User: How can a binder grip a site that mixes small hydrophobic side chains on a helix with charged residues and loop backbone, whose polar groups must give up water to meet a partner? The target is the bacterial ribonuclease VapC, and the binder is a 93-residue minibinder.

Target: MYLADTNVISELMRPVPHAGVQRWADGLDHAAAFAASVVSFDEIIFGLTHKPRPNSLERFNVLAAHCVVLDVTETIARRAGEIRGLLAQRGKVCEQADMLIAATAQVHAITLVTRNVRDFDGCGIVMLNPFEAG

Starting binder: MTKEQFEELHKVATDLVEEAKGNNGEANESISEKQFALARLLRRLGMAEKNKKIRSLLKEIFTNLLMAVDAGGPASFPYYDKILKTVKEIEKQ

Folding the sequences together gives this model.
């Protein structure tokens, strides 16, 4: 099973997704569904509320009903804070949302699917960039 | 897929398509709840299904559900038709 980040989920919502993202989603025959973090739901609902588009909320709600939704538990929150603090010691300032997502992937031992692999450098997680996978 | 699982899928998909087409492809609260019910059922069945061909057909149903929601109105009808056709294809497996 894979954890899709916010950008991957948003791409899947487009009428014509990026070919690499579409191929990744089609290849999920070996994993019947993907997981999403509640943090991504926060980010997506913010975007849909800020710049509404016709049918986008309805489309997201149907997609969300199809996902395995992963909560931010105490264990995940503690791990995210640890990762962010360790990276800060090395001079890398990371977004809180990204570190919560990285910790979710790490705690559940699942691959993070993301466009922004550099944002997660040093987090100790396995990543896949479907925008560059071919 | 078990016979009971297929009968559930067939009923949930048929009830949605009949009601949605009866409302000219326009959503309402009842239709939206049926769309969510189908999406959740497809997730549950897909996660449990070991046959790759059946999993691919379940994914096709979900894709057409998303397309139907995005289109709305009469433009949604081809997508609802494809959902029912794909359900029938699963029966042949």
């Amino acid at each position: 099973m894979y954890l899709a980040d916010t950008n991957v989920i948003s791409e899947l919502m487009r009428p014509v997704p990026h070919a690499g993202v579409q191929r990744w989603a089609d290849g999920l025959d070996h994993a019947a569904a993907f997981a999403a973090s509640v943090v991504s739901f926060d980010e997506i609902i913010f975007g849909l509320t800020h710049k509404p588009r016709p049918n986008s909320l309805e489309r997201f709600n149907v997609l969300a009903a199809h996902c395995v939704v992963l909560d931010v538990t105490e264990t995940i929150a503690r791990r995210a804070g640890e990762i962010r603090g360790l990276l800060a010691q090395r001079g890398k300032v990371c977004e809180q949302a990204d570190m919560l997502i990285a910790a979710t992937a790490q705690v559940h031992a699942i691959t993070l699917v993301t466009r922004n692999v550099r944002d997660f450098d040093g987090c100790g997680i396995v990543m896949l960039n479907p925008f560059e996978a071919g | 897929m078990t016979k009971e699982q297929f009968e559930e899928l067939h009923k949930v998909a048929t009830d949605l398509v009949e009601e949605a087409k009866g409302n000219n492809g326009e959503a309402n609260e009842s239709i939206s709840e049926k769309q969510f019910a189908l999406a959740r059922l497809l997730r549950r069945l897909g996660m449990a299904e070991k046959n790759k061909k059946i999993r691919s057909l379940l994914k096709e149903i979900f894709t057409n559900l998303l397309m139907a929601v995005d289109a709305g109105g009469p433009a949604s009808f081809p997508y609802y038709d494809k959902i029912l056709k794909t359900v029938k294809e699963i029966e042949k497996q």

Model: It has to cover the nonpolar surface while giving buried polar groups new partners. No binder here has been made or tested, so all structures and outcomes are computed predictions.

At the start, F36, A39, R40 and R43 on binder helix 2 lie along target N61 to V68. On binder helix 3, L65 and L66 cover target V62, and F62 meets target L63 and H66. Binder R55 and K59 hydrogen-bond to the backbone between target A25 and D29. Each mutant is compared with the parent sequence, meaning the best design so far.

User: Summarise the binding consequence of A39L.

Model: Greatly reduced binding is predicted. Binder A39 rests against target A65 and makes a backbone hydrogen bond to target H66. With leucine, the complex has no reliable modelled arrangement. The helices probably approach too closely here to admit a large branched side chain.

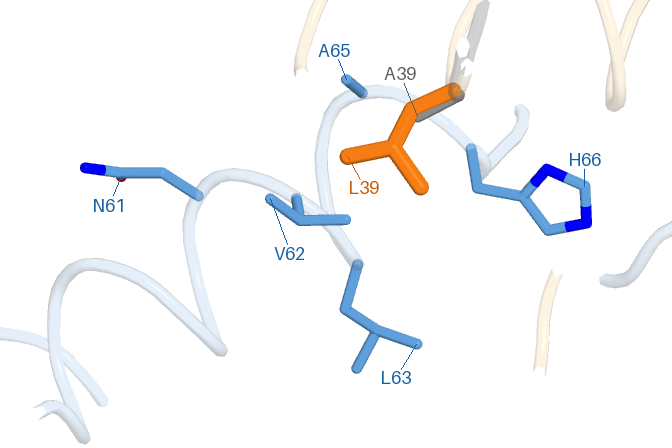
A39L is laid onto the parent's pose near target V62, A65 and H66, with the old side chain gray, the new one orange and target residues blue. Here and below, any dashes link polar atoms that lie close in one sampled model; the discussion ignores those that don't recur across predictions.

User: Does A39S/R55Q/K59Y leave affinity intact?

Model: No, predicted affinity drops. Binder S39 hydrogen-bonds to the backbone of target V62, replacing alanine's contacts with target A65 and H66. Binder Q55 lies against target H30, and binder Y59 against target A25 and A32, but the hydrogen bonds to the target backbone at A25, D26 and D29 disappear. The new packing may not repay that loss, though no single change can be blamed.

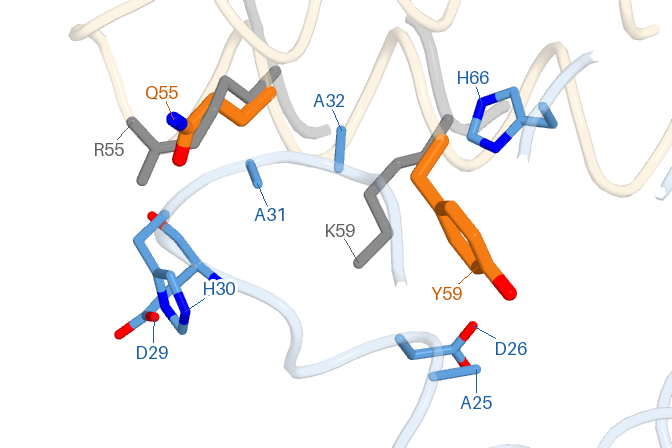
K59Y and R55Q are shown with target A25, D26, D29, H30 and A32.

User: Is Q35H likely to hurt the interaction?

Model: No, it is predicted to help. Q35, on binder helix 2, only grazes target V62, whereas histidine hydrogen-bonds to target E58. Binder S32 also gains a hydrogen bond to that glutamate, binder F36 packs against it, and binder V69 meets target R59. Supplying donors to the carboxylate plausibly secures this end of the interface. Q35H joins the parent sequence.

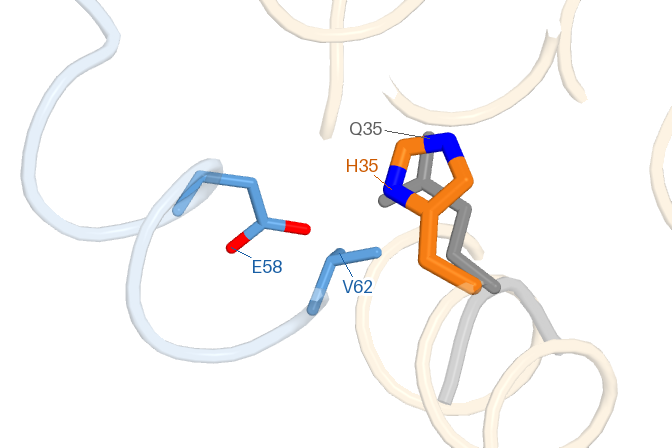
Q35H is shown with target E58 and V62.

User: Would H35N/G46F/A71Q be a step backward?

Model: Yes, modelled binding worsens sharply. Binder N35 keeps the hydrogen bond to target E58. Binder F46, on helix 2, merely skims the target loop around A31, and binder Q71, on helix 3, engages target N55 as little as alanine does. Elsewhere, binder K59 loses target L28 and binder L66 loses target R59, while binder R55 and D70 gain contacts. These mixed shifts do not clearly explain so large a drop.

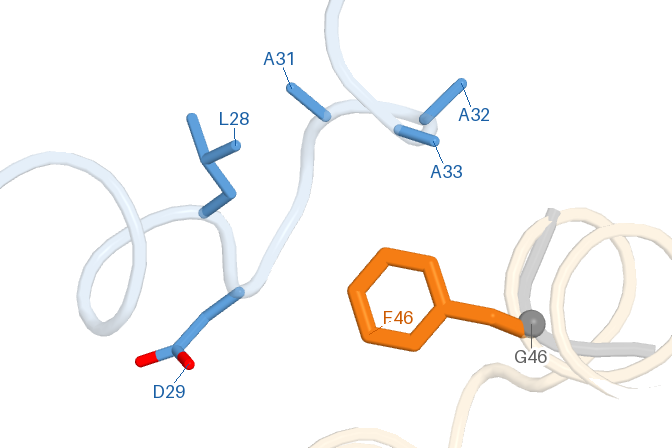
G46F is shown with target L28, D29, A31, A32 and A33.

User: Does R40M/R43Y/D70Y outperform the parent sequence?

Model: No, it is predicted to underperform badly. Binder M40 still covers target A65, but binder Y43 keeps only target H66, losing target C67. Binder Y70 trades a backbone hydrogen bond with target N55 for packing against target P15 and R59. Binder F36 also shifts from target E58 and V62 to A65, which binder A39 releases. Together, the changes may unseat helix 2.

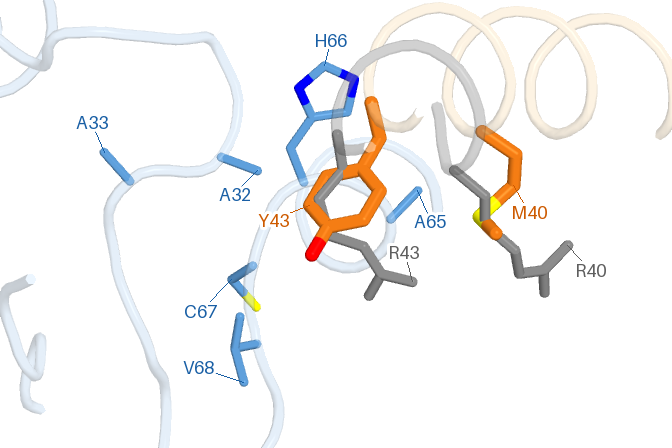
R43Y and R40M are shown with target A65, H66, C67 and V68.

User: Would L42Y make the binder better?

Model: Probably not; it looks far worse in the prediction. L42, on binder helix 2, hardly reaches target H66. Tyrosine packs against target H66 and A31 and hydrogen-bonds to the latter's backbone, while binder K59 loses its bond to target L28. Added contacts can mislead: fitting the ring and stripping water from its hydroxyl may cost more than they return.

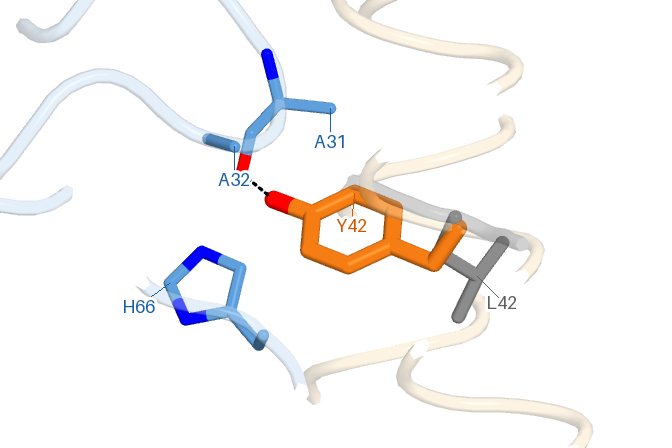
L42Y is shown with target A31, A32 and H66.

User: What is the binding consequence of S32H/R55W/F62H?

Model: Much weaker binding is expected. In the parent sequence, binder S32 hydrogen-bonds to target E58, binder R55 to the backbone of target D29, and binder F62 covers target V62, L63 and H66. The mutant cannot be placed with confidence, so its contacts are unknown. A polar ring on that largely nonpolar patch is one possible cause.

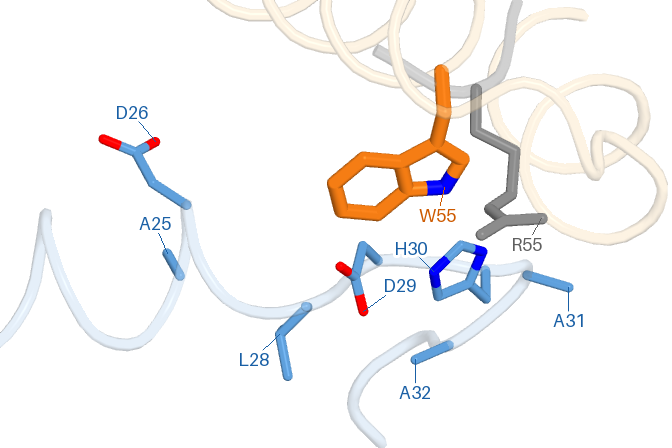
R55W is shown with target D26, D29, H30 and A31.

User: Does G46M leave affinity intact?

Model: No, computed affinity drops. Binder G46 sits at the fringe of target H30 and A31. Methionine reaches that histidine, but binder R55 and K59 lose their hydrogen bonds to the backbone of target D29 and L28. A bulky nonpolar group seems to offer this loop little in exchange, which also fits the mutant containing G46F.

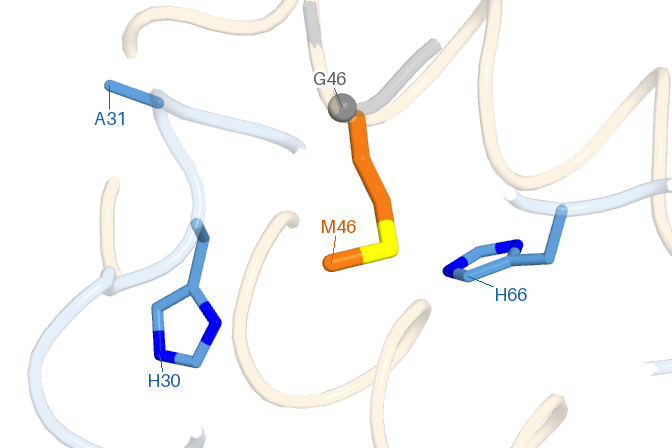
G46M is shown with target H30, A31 and H66.

User: Is F62Q likely to hurt the interaction?

Model: Yes, it is predicted to hurt a great deal. The phenyl ring on binder helix 3 spans target V62, L63 and H66, while glutamine retains only the histidine. Binder L66 also loses its contacts with target R59. Since this change comes alone, it suggests that the patch needs a broad hydrophobic face, which a flexible amide cannot supply.

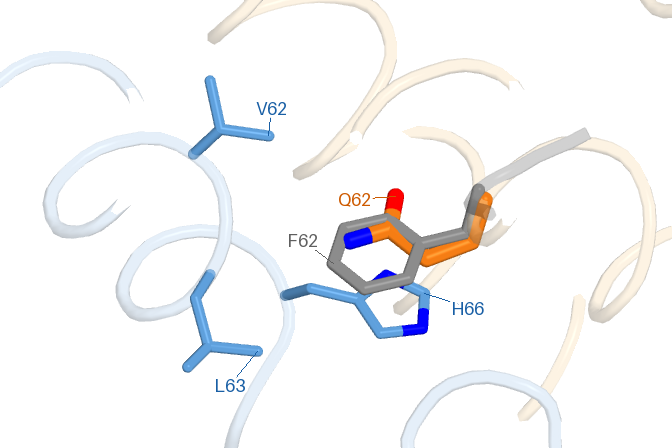
F62Q is shown with target V62, L63 and H66.

User: Would F36G/A39Q/K59M be a step backward?

Model: Yes, predicted binding is far worse, and no dependable binding geometry emerges. Glycine removes the binder ring lying over target E58, N61 and V62, and tends to loosen helices. Methionine cannot reproduce lysine's hydrogen bonds to the backbone of target D26 and L28. Glutamine may crowd target V62 and A65, as suspected for A39L. Any of these could contribute.

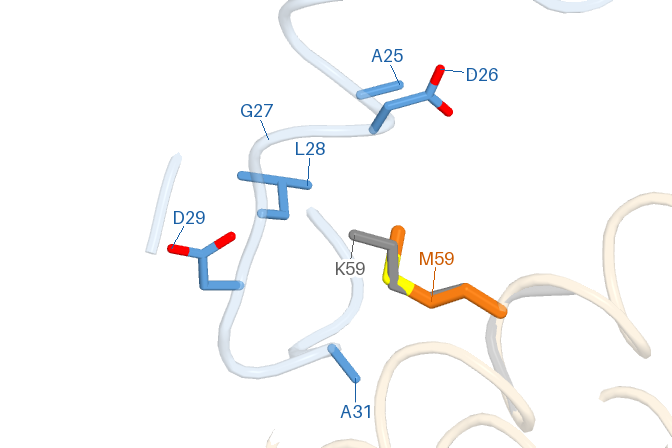
K59M is laid onto the parent's pose near target D26, L28 and A31.

User: Does A39Q/L42A/D70N outperform the parent sequence?

Model: No, it falls far behind in the prediction, with no trustworthy placement on the target. In the parent sequence, binder A39 fits against target V62 and A65, binder L42 brushes target H66, and binder D70 makes a backbone hydrogen bond to target N55. Crowding at binder position 39 is again a reasonable suspect, although this mutant does not isolate it.

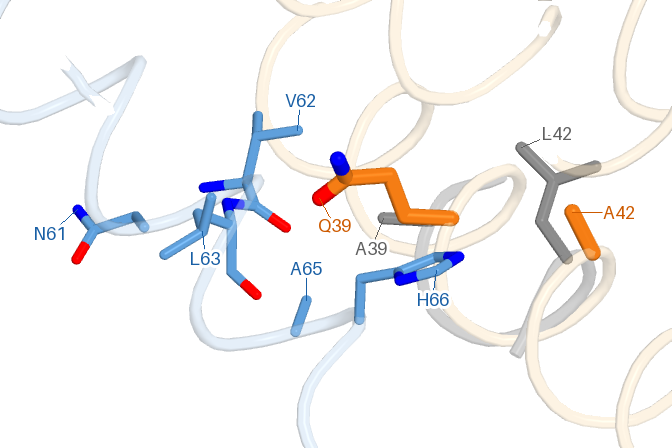
A39Q and L42A are laid onto the parent's pose near target V62, A65 and H66.

User: Would R55V make the binder better?

Model: Probably not; predicted binding looks about the same. The arginine on binder helix 3 hydrogen-bonds to the backbone of target D29 and leans on target H30, while valine scarcely reaches either. Those contacts appear to bring little net benefit, perhaps because immobilising a long, well-hydrated side chain has its own cost. The parent sequence keeps R55.

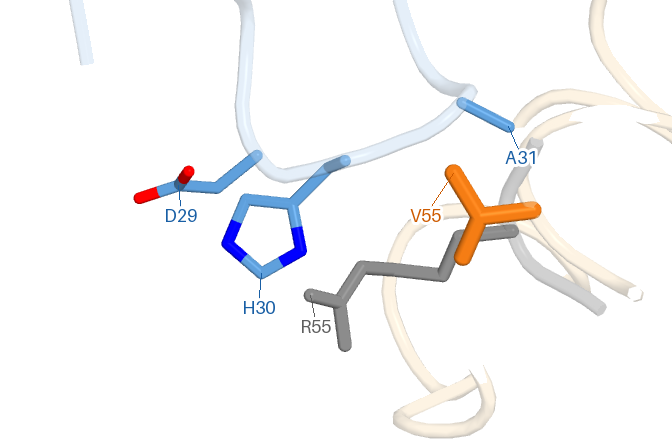
R55V is shown with target D29, H30 and A31.

User: Summarise the binding consequence of G46D.

Model: Enhanced binding is predicted. Where glycine makes only glancing contact, binder D46 packs against target H30 and A31, makes a backbone hydrogen bond with that histidine, and bonds to the backbone of target A31 and A32. Binder M47 gains target H30, and binder D70 gains target R59. A short carboxylate can accept hydrogen bonds from loop NH groups, which may be why it suits this spot better than methionine or phenylalanine. Binder K59 again loses its bond to target L28, so that loss alone is unlikely to explain the earlier setbacks. G46D joins Q35H in the parent sequence.

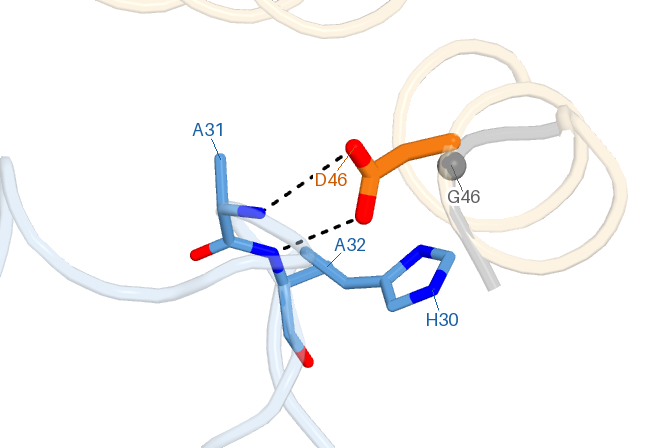
G46D is shown with target H30, A31 and A32.

User: Does K59L/F62M/M67L leave affinity intact?

Model: No, modelled affinity drops steeply. All three changes lie on binder helix 3. Binder L59 gives up lysine's hydrogen bond to target D26 and its packing against target A31. Binder M62 still meets target V62 and H66, but without a flat ring, and binder L67 loses a marginal contact with target P15. Binder M47 also leaves target H30 and A32. Losing the lysine, the ring or both could be responsible.

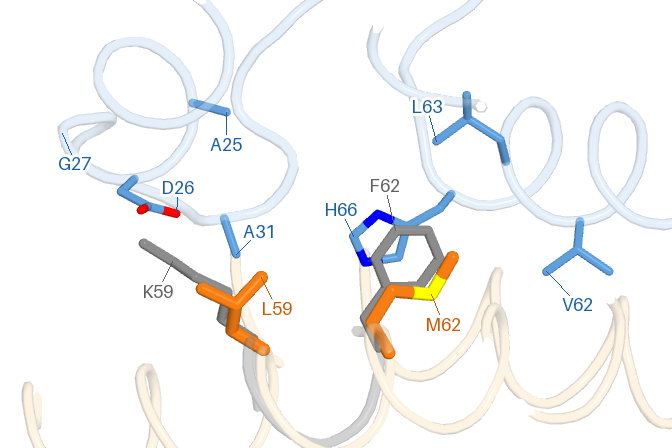
F62M and K59L are shown with target D26, A31, V62 and H66.

User: Is R40N/L66T/V69L likely to hurt the interaction?

Model: Yes, the predicted harm is large. In the parent sequence, binder R40 rests on target A65, binder L66 on target V62, and binder V69 on target E58 and R59. The mutant's position is too uncertain to assign contacts. Asparagine and threonine are shorter and less helix-friendly than the residues they replace, so both packing and helix stability may suffer.

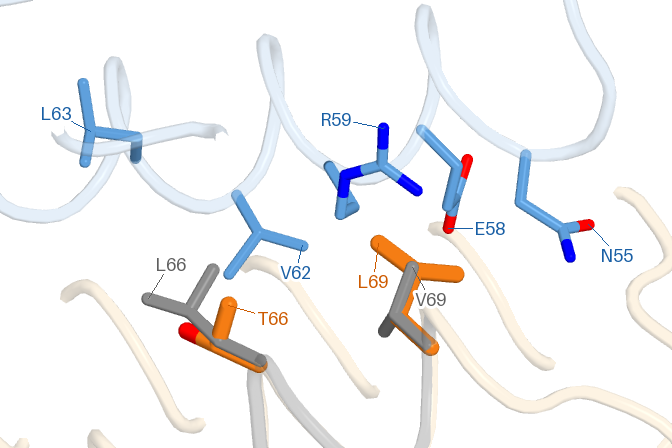
V69L and L66T are laid onto the parent's pose near target E58, R59 and V62.

User: Would D15E/F36V/F62Y be a step backward?

Model: No, it is a predicted step forward. Position 15, on binder helix 1, has no lasting target contact before or after. Binder V36 keeps target N61 but releases target E58 and V62, and binder Y62 covers target V62 and H66 as phenylalanine does. Binder R55 gains a salt bridge with target D29, while binder H35 and R40 lose packing against target V62 and A65, respectively. Tyrosine plausibly preserves the aromatic face, but the contacts do not reveal which change brings the gain. All three are carried forward.

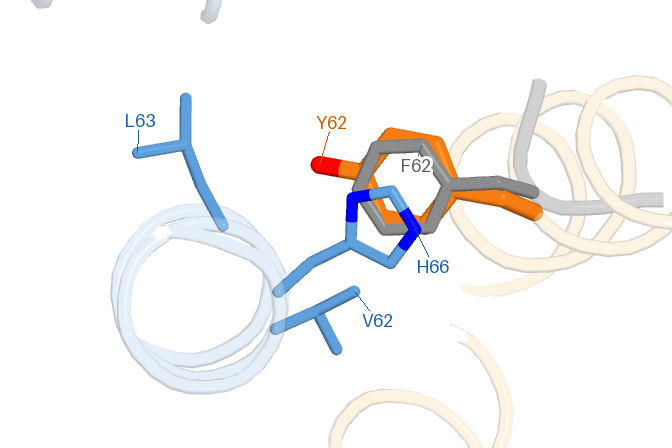
F62Y is shown with target V62, L63 and H66.

User: Which design is best overall?

Model: The one carrying D15E/Q35H/F36V/G46D/F62Y. It is predicted to be far better than the starting binder, and its interface is modelled with confidence.

Final binder: MTKEQFEELHKVATELVEEAKGNNGEANESISEKHVALARLLRRLDMAEKNKKIRSLLKEIYTNLLMAVDAGGPASFPYYDKILKTVKEIEKQ

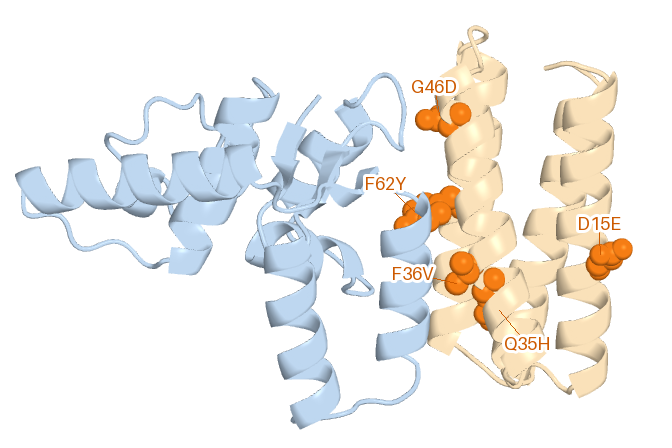
The whole final complex is shown with the target pale blue, the binder pale orange and the side chains that differ from the start as orange spheres.

User: What does this target want from a binder?

Model: The predictions favor a close-fitting hydrophobic centre with polar partners on either side. Binder A39, Y62, L65 and L66 surround target V62, while binder R43 lies across target A32, H66 and C67. Binder position 39 appears to need alanine's small size, and position 62 a phenylalanine or tyrosine ring. Binder position 36 can be valine, at least alongside the other final changes.

On one side, the predictions favor aspartate at binder position 46 for the backbone of target H30 to A32, with binder M47 packing beside it. Binder K59 pairs with target D26 and seems worth keeping, though it is never changed alone, whereas binder R55 looks replaceable in the earlier parent sequence. On the other side, they favor donors near target E58: histidine at binder position 35 helps when introduced, although binder S32 holds that hydrogen bond in the final model. Binder V69 and D70 meet target R59 through packing and a salt bridge.

The predictions argue against enlarging binder position 39, putting tyrosine at 42, placing bulky nonpolar groups at 46, or giving up the large aromatic ring at 62.